# An antibody against a DUF6566 protein, change by change

The starting design is an antibody Fv set against a DUF6566 domain-containing protein from Burkholderiaceae. All structures and binding effects described here are inferred by computation, not observed in experiments.

Target sequence: MKTIRYRGYDIQPDCPYFDDIRRWGVRCLIRRSGHDGPQPEPATSQEFFGTEQEAIAAGIECARAMIDGHLDRGTGALVNLERF

Starting design: VH: QVQLVQSGAEVKKPGSSVKVSCKASGGLLDFLRIGWVRQAPGQGLEWVGSVLLKSGTTNYARKFQGRVTITADKSSNIAYMELTSLRFEDTAVYYCARIFRIRYRSKPGVPSEFMNVWGQGTTVTVSS VL: QSALTQPPSASGSPGQSVTISCTGTYNDPGLMDFVSWYQQHAGKVPKLMIFEVRERPSGVPDRFSGSKSGNTASLTVSGLQAEDEADYYCSSYDNSLGVNVFGGGTKLTVL

Folding the sequences together gives this model.
């Protein structure tokens, strides 16, 4: 799935498939744009979706909220990406 | 696949408290929502409450509000259920279960929840 | 009383079909949108048989099927076998209360 650029970060969808129930989990990987840096930070939700497209959309929303919290309020785990 | 292992059986006096643990292992642990269901001897299944391991967000059945506290330790992937002011009728097997919560755009605000993996159960006996 | 009503018992002979009903209250919209079914043998932990009305998890045989009509969900067990003798519970998420609820359970006897 294509990487989305948002406020200086790259958001890469990485939604796992749970084949026993045929549903998609919500996960995106966040990296600083243009940096060859440390392990990405995950953005996750513990809700699931029946289609990959729904899970990806939810993941991007979760990742954008995480980036906003970091840049606007200095909160969350994205500080780990700044220490590199 | 996720596996759930619960703490051992407990014998408690009325008015005391019990805290049952549920450790998740295996599978993808980042996506855990854990529910608690009890079953008194000879009776049906009864919802107690749930916790989202990531945030600690909880829901409790109205019957247990004020007496139950459900918590999670995300670093160890353990959920806990504590029930206080125990009564004889709290004698039951207490199960933890992994909840899947599914959303659909066609039904916004109405999630699907179901429990696919269950712990082995913890027998709590309240007696004098 | 439970928001989900099941008959207390059901029975059938080997090879026949049995249907177990689960009826929601009329004043709880959305309650019956997504119903799941659990099988519990005596002394064992519950096992998910059906989710979201008609979906089977991997490993559940297709002789277990689910359906819904109006405010009633049904679990049908076809080709009844002795090992199907168990308690069966329906369940759904009650969005108005923010919790899951269970039916009272149905004891299925294989004659």
């Amino acid at each position: 799935m294509k990487t989305i650029r948002y406020r200086g970060y790259d958001i890469q969808p990485d939604c796992p498939y749970f084949d026993d129930i045929r549903r998609w989990g919500v996960r995106c990987l966040i990296r600083r744009s243009g940096h060859d840096g440390p392990q990405p930070e995950p953005a996750t939700s513990q809700e699931f979706f029946g289609t990959e497209q729904e899970a990806i959309a939810a993941g991007i929303e979760c990742a954008r909220a995480m980036i906003d919290g970091h840049l606007d309020r200095g909160t969350g785990a994205l500080v780990n990406l700044e220490r590199f | 696949q996720v596996q759930l292992v619960q703490s051992g059986a407990e014998v408690k006096k009325p008015g005391s408290s019990v805290k049952v643990s549920c450790k998740a292992s295996g599978g993808l642990l980042d996506f855990l929502r854990i529910g608690w269901v009890r079953q008194a001897p000879g009776q049906g299944l009864e919802w107690v409450g749930s916790v989202l391991l990531k945030s600690g967000t909880t829901n409790y059945a109205r019957k247990f509000q004020g007496r139950v506290t459900i918590t999670a330790d995300k670093s160890s992937n353990i959920a806990y259920m504590e029930l206080t002011s125990l009564r004889f009728e709290d004698t039951a097997v207490y199960y933890c279960a992994r909840i899947f919560r599914i959303r659909y755009r066609s039904k916004p605000g109405v999630p699907s929840e179901f429990m696919n993996v269950w712990g082995q159960g913890t027998t709590v006996t309240v007696s004098s | 009383q439970s928001a989900l009503t099941q008959p207390p018992s059901a029975s059938g002979s080997p090879g026949q079909s049995v249907t177990i009903s689960c009826t929601g209250t009329y004043n709880d919209p959305g309650l019956m949108d997504f119903v799941s079914w659990y099988q519990q043998h005596a002394g064992k932990v519950p096992k998910l048989m059906i989710f979201e009305v008609r979906e089977r998890p991997s490993g559940v045989p297709d002789r277990f099927s689910g359906s819904k009509s109006g405010n009633t969900a049904s679990l049908t067990v076809s080709g009844l076998q002795a090992e199907d003798e168990a308690d069966y519970y329906c369940s759904s998420y009650d969005n108005s209360l923010g919790v899951n609820v269970f039916g009272g359970g149905t004891k299925l006897t294989v004659l």

Binder residues carry H: for the heavy chain or L: for the light chain, and unprefixed residues belong to the target. Numbering is sequential along each chain.

The antibody sits mainly on two stretches of the target, Pro16 to Val26 and Thr44 to Phe49. H:Leu28 and H:Phe31 of CDR-H1 join H:Phe100 of CDR-H3 in covering a hydrophobic surface that includes Pro16, Phe18, Ile21 and Phe48. CDR-H3 also pairs its backbone with that of Phe48 and offers arginines to Glu47. From the light chain, CDR-L2 meets the charged loop residues Asp20, Arg22 and Arg23.

Each step modifies the working design, meaning the best one so far.

## 1. L:E52S

L:Glu52 in CDR-L2 forms a salt bridge with Arg23. With serine in its place, the variant underperforms the working design in silico and is dropped.

No reliable pose emerges, so the serine's contacts are unknown. A short, neutral side chain cannot replace the charge pairing with Arg23, which is the likely cost.

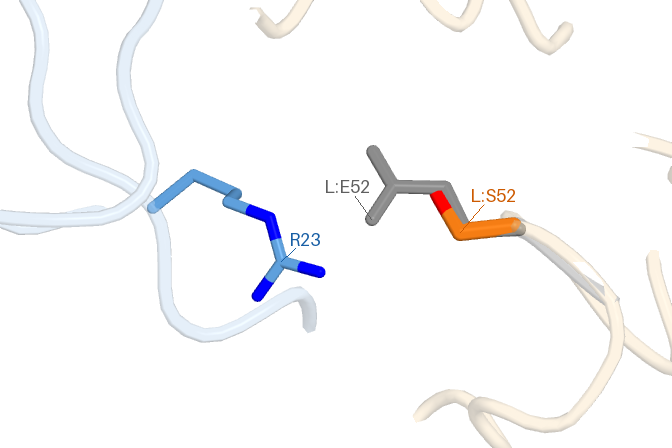
L:E52S beside Arg23, with the variant laid onto the earlier pose; close-ups show the old side chain in gray, the new in orange and target residues in blue. Throughout, dashed lines are the polar contacts of just the one model drawn; the description keeps to bonds found in a majority of the models.

## 2. H:L32M, H:L53F and H:F100I

H:Leu32 in CDR-H1 only grazes Gln46, H:Leu53 in CDR-H2 has no lasting target contact, and H:Phe100 lies against Phe18, Ile21 and Phe48. Changed together, they give a variant that underperforms, and none is kept.

H:Met32 hydrogen-bonds to Gln46 through its backbone, and H:Phe53 brushes the same residue. H:Ile100 no longer reaches Phe18, while L:Ser58 stops resting on Asp20. Thinner hydrophobic coverage may be responsible, but this step cannot separate the three changes.

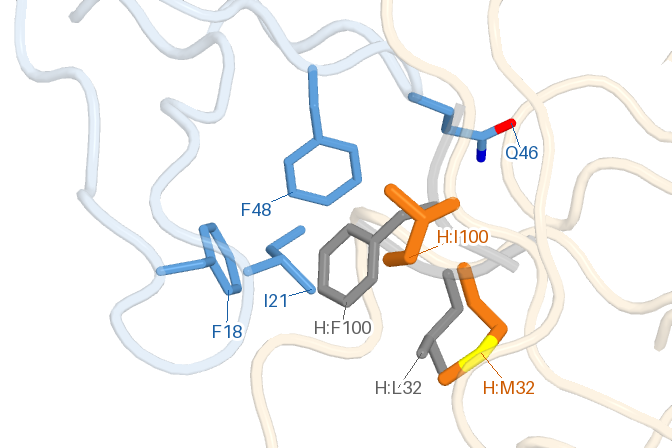
H:F100I and H:L32M with Phe18, Ile21, Gln46 and Phe48.

## 3. H:L28F

H:Leu28, which rests on Pro16 and Phe18, becomes phenylalanine. The computed result is about level with the working design, so leucine stays.

The ring touches the same residues. Leucine apparently covers this patch well enough that extra aromatic surface adds little.

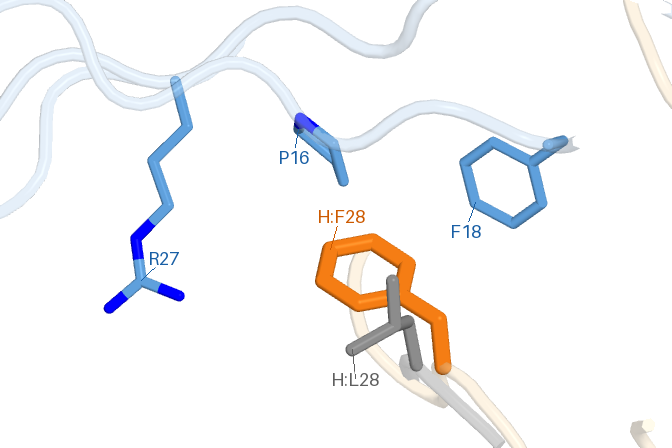
H:L28F near Pro16, Phe18 and Arg27.

## 4. H:F31S

Serine replaces H:Phe31, whose ring nestles among Pro16, Gly25, Val26 and Phe48. In silico, the change underperforms and is set aside.

The antibody adopts a different pose, with H:Ser31 against Asp20. This suggests that hydrophobic bulk here helps to seat the binder, a job that a small polar side chain does poorly.

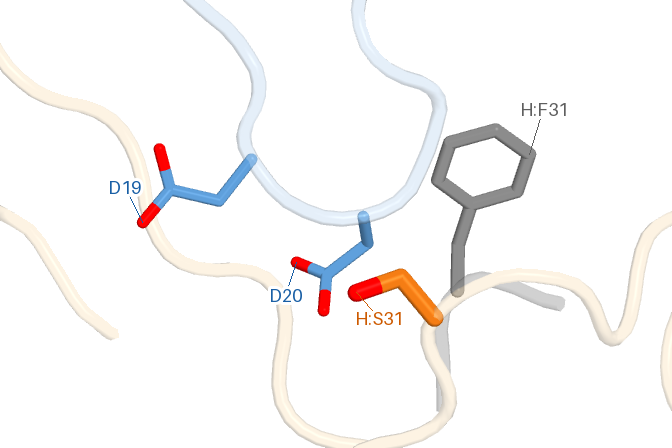
H:F31S near Asp19 and Asp20, with the old binder laid onto the new pose.

## 5. H:F100I

This step isolates one change from step 2, replacing the ring that spans Phe18, Ile21 and Phe48. Alone, it also underperforms, and H:Phe100 remains.

Isoleucine again holds Ile21 and Phe48 but misses Phe18. Elsewhere, H:Arg103 leaves Phe49, the H:Asp30 backbone bonds to Gln46, and H:Arg105 pairs with Glu61. The repeated loss of Phe18 suggests that this position needs reach as well as hydrophobicity.

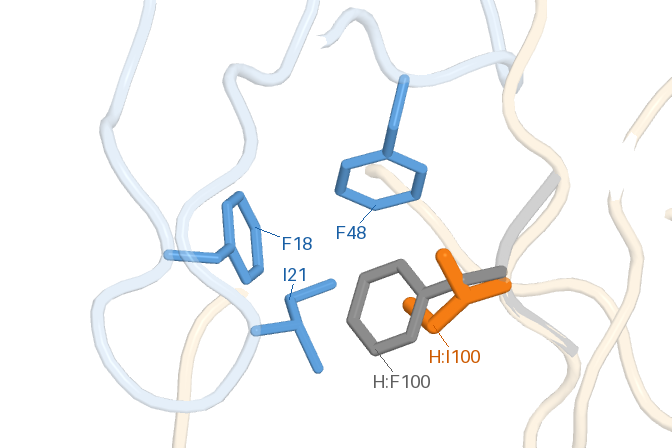
H:F100I with Phe18, Ile21 and Phe48.

## 6. H:L28I

H:Leu28, on Pro16 and Phe18, now becomes its isomer isoleucine. The two designs perform comparably in silico, and leucine is retained.

Isoleucine keeps both partners. Around it, H:Arg105 gains a salt bridge to Glu47 while H:Phe31 loses Gly25 and Phe48, among other shifts. Taken with step 3, position 28 seems to accept several hydrophobic shapes.

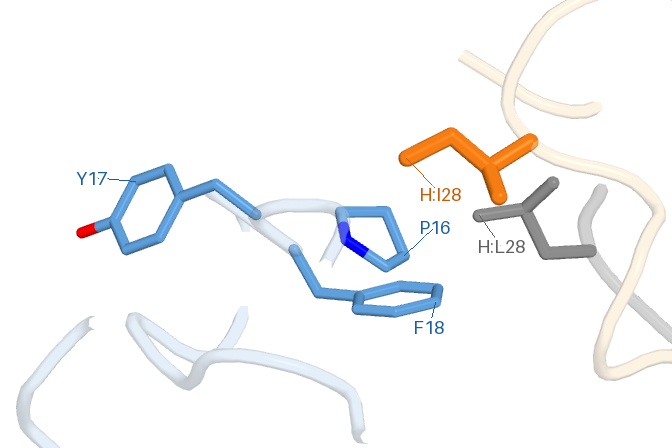
H:L28I beside Pro16, Tyr17 and Phe18.

## 7. H:R101H

H:Arg101 in CDR-H3 lies against Glu47, forms a salt bridge with it and shares a backbone hydrogen bond with Phe48. The histidine variant outperforms in silico and becomes the working design.

H:His101 trades those contacts for packing against Gln46. New contacts appear between H:Asp30 and Thr44, H:Phe31 and Arg27, and H:Arg105 and Phe49, while others lapse, including H:Leu28 with Phe18. Perhaps one arginine was dispensable with H:Arg103 also serving Glu47, and the compact ring lets the loops settle better. The contacts alone do not establish why.

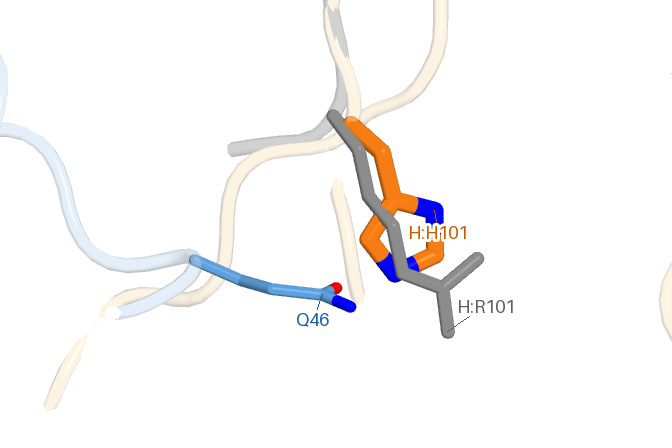
H:R101H beside Gln46, with the old binder laid onto the new pose.

## 8. H:I102V

In the new working design, H:Ile102 touches Phe48. Trimming it to valine yields a design that underperforms, so isoleucine stays.

Valine touches Arg23 and Phe49 as well as Phe48, and the CDR-H1 backbone gains hydrogen bonds to Gln46. However, H:Asp30 leaves Thr44 and H:Arg105 leaves Phe49. These exchanges do not clearly explain the result: a residue with more partners need not make a better design.

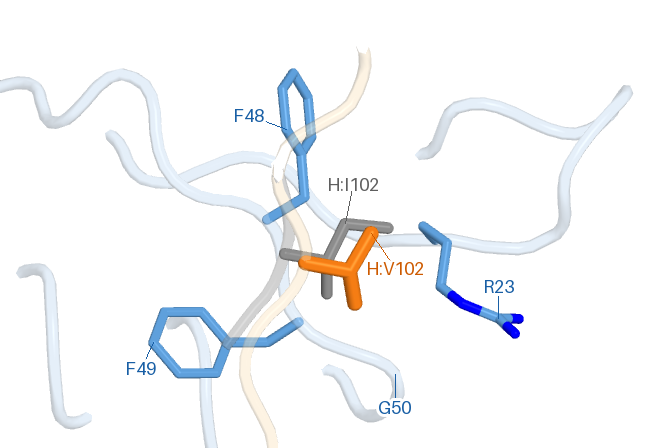
H:I102V with Arg23, Phe48 and Phe49, the old binder laid onto the new pose.

## 9. L:R56L

L:Arg56 in CDR-L2 hydrogen-bonds to Arg22 through its backbone. Substituting leucine leaves the computed performance essentially unchanged, and the change is not adopted.

The same bond persists with leucine. Because it uses the binder's main chain, the identity of the side chain probably matters little.

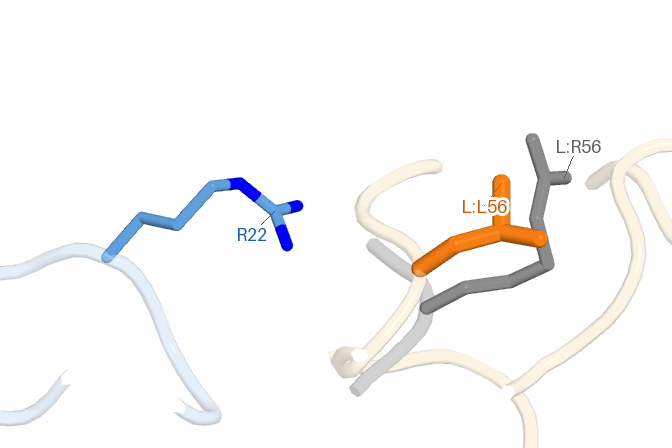
L:R56L next to Arg22.

## 10. H:D30K

H:Asp30 in CDR-H1 forms a salt bridge with Arg27 and lies against Pro42 and Thr44. Lysine reverses its charge. The variant underperforms by a wide margin in silico and is discarded.

H:Lys30 sits against Arg27, bringing positive charges together, and H:Tyr104 loses its hydrogen bond to Arg23. Turning an attraction into a repulsion is the most likely source of so large a penalty.

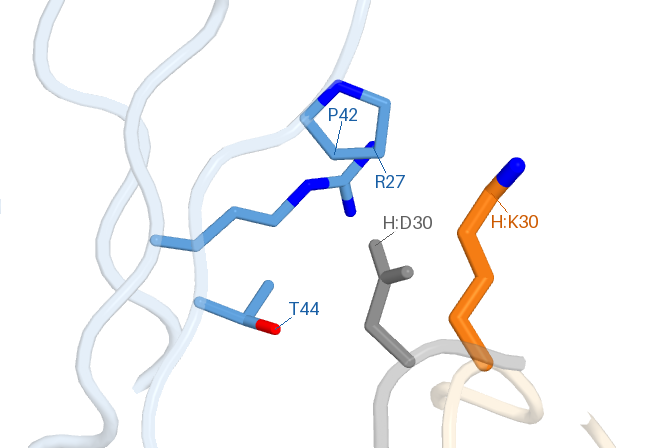
H:D30K with Arg27, Pro42 and Thr44.

## 11. H:R33Q

Glutamine replaces H:Arg33, a CDR-H1 residue in only glancing contact with Gln46. The result underperforms the working design, which keeps its arginine.

H:Gln33 finds no consistent partner, and contacts shift elsewhere, with H:Phe31 replacing H:Asp30 on Thr44. The faint direct contact hardly explains the outcome. Arginine may instead support the loop's shape or the local charge balance.

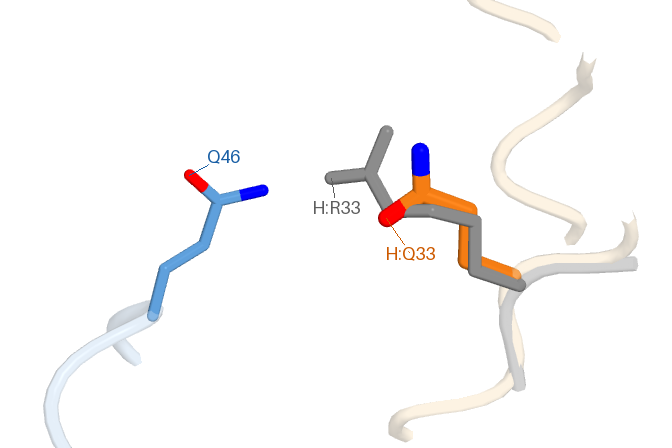
H:R33Q near Gln46.

## 12. H:F31S

Serine is tried again at position 31, now alongside H:His101, where the phenylalanine touches Pro16, Phe18, Gly25, Arg27 and Phe48. Once more it underperforms in silico and is dropped.

H:Ser31 merely skims Thr44 and Ser45. Although H:Leu28 picks up Phe18 and H:Asp30 picks up Pro16, the neighbours seem unable to make up for the missing hydrophobic side chain.

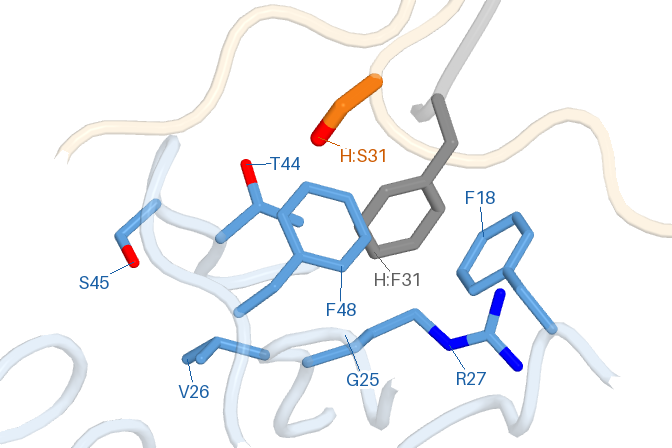
H:F31S among Phe18, Gly25, Arg27, Thr44, Ser45 and Phe48.

## 13. H:N116R

H:Asn116, near the end of CDR-H3, hydrogen-bonds to Asp20. With arginine there, the design underperforms severely in silico, and asparagine stays.

H:Arg116 forms a salt bridge with Asp20 and leans on Ile21, both of which look favorable and do not account for the drop. Meanwhile, L:Ser58 loses a hydrogen bond to the Asp19 backbone. One possibility is that a long, charged side chain is costly to fit and desolvate where both antibody chains meet this loop.

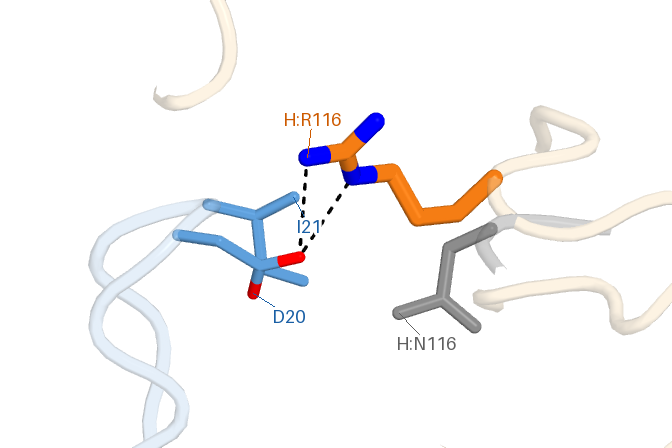
H:N116R with Asp20 and Ile21.

## 14. H:F31L, H:I102V and H:R105P

H:Phe31 touches Pro16, Phe18, Gly25, Arg27 and Phe48, and H:Ile102 touches Phe48. H:Arg105 lies along Glu47 and Phe49, with salt bridges to Glu47 and Glu61. Replacing all three produces a variant that outperforms in silico, and it is carried forward as the working design.

H:Leu31 meets Phe18, Thr44 and Phe48; H:Val102 meets Arg23, Phe48 and Phe49; and H:Pro105 rests on Phe49 and the helix residue Glu54. H:Arg33 gains a hydrogen bond to the Gln46 backbone, while H:Asp30 loses its salt bridge to Arg27.

Leucine preserves the hydrophobic character that serine lacks, and proline may stiffen CDR-H3 in a suitable shape. No single change can take the credit. Valine alone underperforms in step 8, so here it is either helped by its companions or outweighed by them.

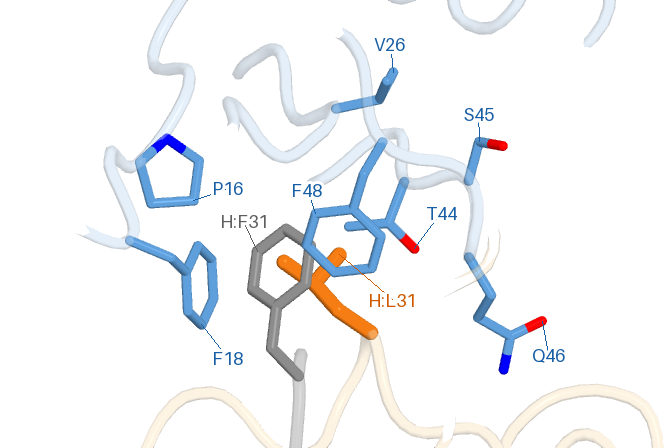
H:F31L with Pro16, Phe18, Val26, Thr44, Gln46 and Phe48.

## 15. L:R54S

L:Arg54 belongs to CDR-L2 but makes no sustained contact with the target. Its serine variant roughly ties the working design and is not retained.

Serine has no regular partner either, which suggests that this position contributes little to the interface.

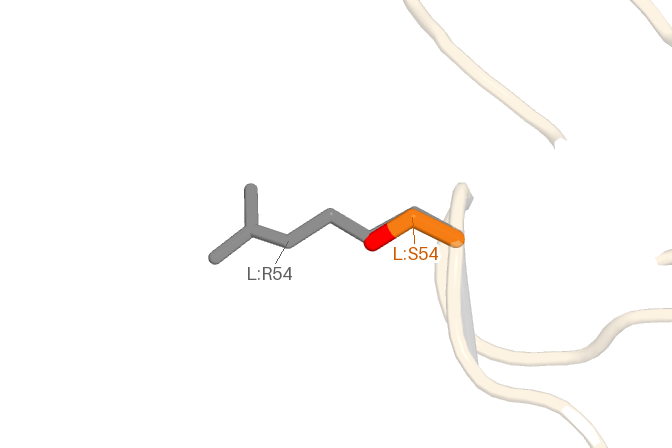
L:R54S, with no target residue close enough to be drawn.

## 16. H:K54A

Alanine replaces H:Lys54 in CDR-H2, which hydrogen-bonds to Thr44. In silico there is little difference, so lysine remains.

H:Ala54 loses that bond and just brushes Gln46, while H:Asp30 regains its salt bridge with Arg27. The two effects may offset each other, or the lysine's bond may be worth little in competition with water.

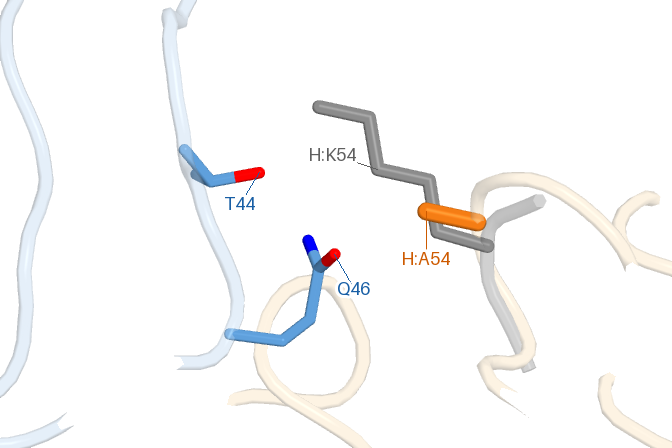
H:K54A near Thr44 and Gln46.

## 17. L:F51L

The framework residue L:Phe51 presses against Ile21. Leucine performs on a par with it, and the working design is left as it is.

L:Leu51 still reaches Ile21, and L:Glu55 gains a salt bridge with Arg23. A nonpolar side chain appears sufficient here, with or without a ring.

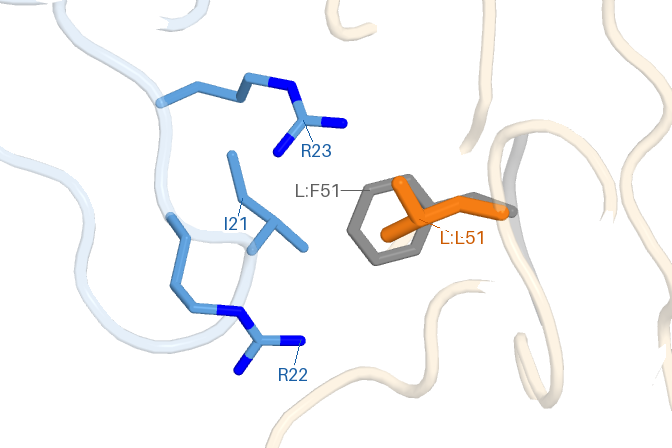
L:F51L with Ile21, Arg22 and Arg23.

## 18. H:F114L, L:P57A and L:S58T

H:Phe114 in CDR-H3 touches Ile21. In CDR-L2, L:Pro57 grazes Asp20, while L:Ser58 rests on it and pairs with its backbone. The combined variant underperforms in silico, and all three changes are dropped.

H:Leu114 keeps Ile21, and L:Ala57 lightly touches Asp20 and Arg22. L:Thr58 retains the serine's contacts and adds hydrogen bonds to Arg22 and the backbones of Asp19 and Asp20. However, H:Val102 loses Arg23 and Phe49, and H:Tyr104 loses its bond to Arg23. The light chain's gains may come at the expense of CDR-H3, though the responsible change cannot be identified.

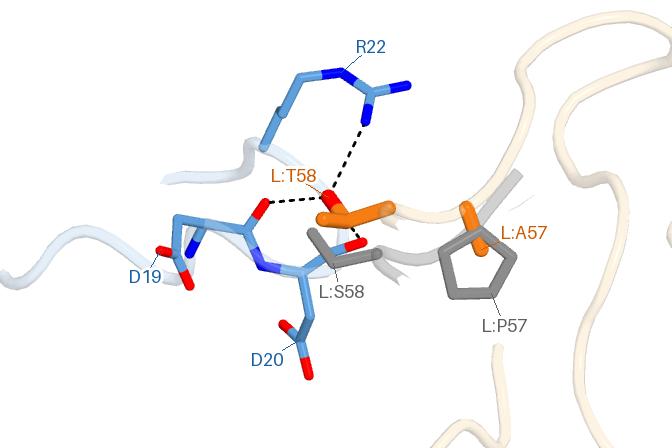
L:S58T and L:P57A with Asp19, Asp20 and Arg22.

## The final design

The best design overall is the one from step 14, which differs from the start by H:F31L, H:R101H, H:I102V and H:R105P. It far outperforms the starting design in silico, and its interface is predicted with confidence.

Final sequence: VH: QVQLVQSGAEVKKPGSSVKVSCKASGGLLDLLRIGWVRQAPGQGLEWVGSVLLKSGTTNYARKFQGRVTITADKSSNIAYMELTSLRFEDTAVYYCARIFHVRYPSKPGVPSEFMNVWGQGTTVTVSS VL: QSALTQPPSASGSPGQSVTISCTGTYNDPGLMDFVSWYQQHAGKVPKLMIFEVRERPSGVPDRFSGSKSGNTASLTVSGLQAEDEADYYCSSYDNSLGVNVFGGGTKLTVL

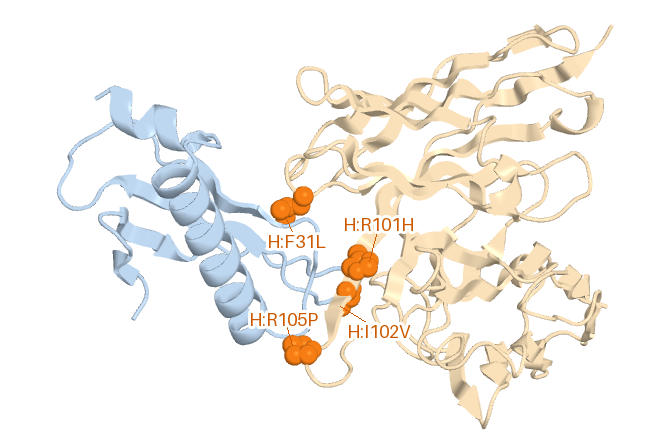
The final complex, with the target in pale blue, the binder in pale orange and side chains that differ from the start as orange spheres.

## What this target wants from a binder

The predictions favor hydrophobic cover over Pro16, Phe18, Ile21 and Phe48. H:Phe100 spans much of this surface and is preferred to isoleucine. Heavy position 31 suits a substantial nonpolar residue, phenylalanine or, in the final combination, leucine. H:Leu28 and L:Phe51 tolerate the other hydrophobic residues tried.

Along Gln46 to Phe49, they favor a CDR-H3 that pairs with the Phe48 backbone, with histidine at 101 and H:Arg103 facing Glu47. H:Val102 and H:Pro105 cover Phe49, although their support comes only as a set with H:Leu31. The preferred polar partners are H:Arg33 at Gln46, H:Asn116 at Asp20 and the acidic L:Glu52 at Arg23. The side chains of H:Lys54, L:Arg54 and L:Arg56 appear more negotiable.

Above all, the predictions argue against lysine at heavy position 30, beside Arg27, and arginine at heavy position 116, despite its salt bridge. They also disfavor serine at heavy position 31 or light position 52, and they suggest caution with added light-chain contacts that coincide with CDR-H3 losing its own.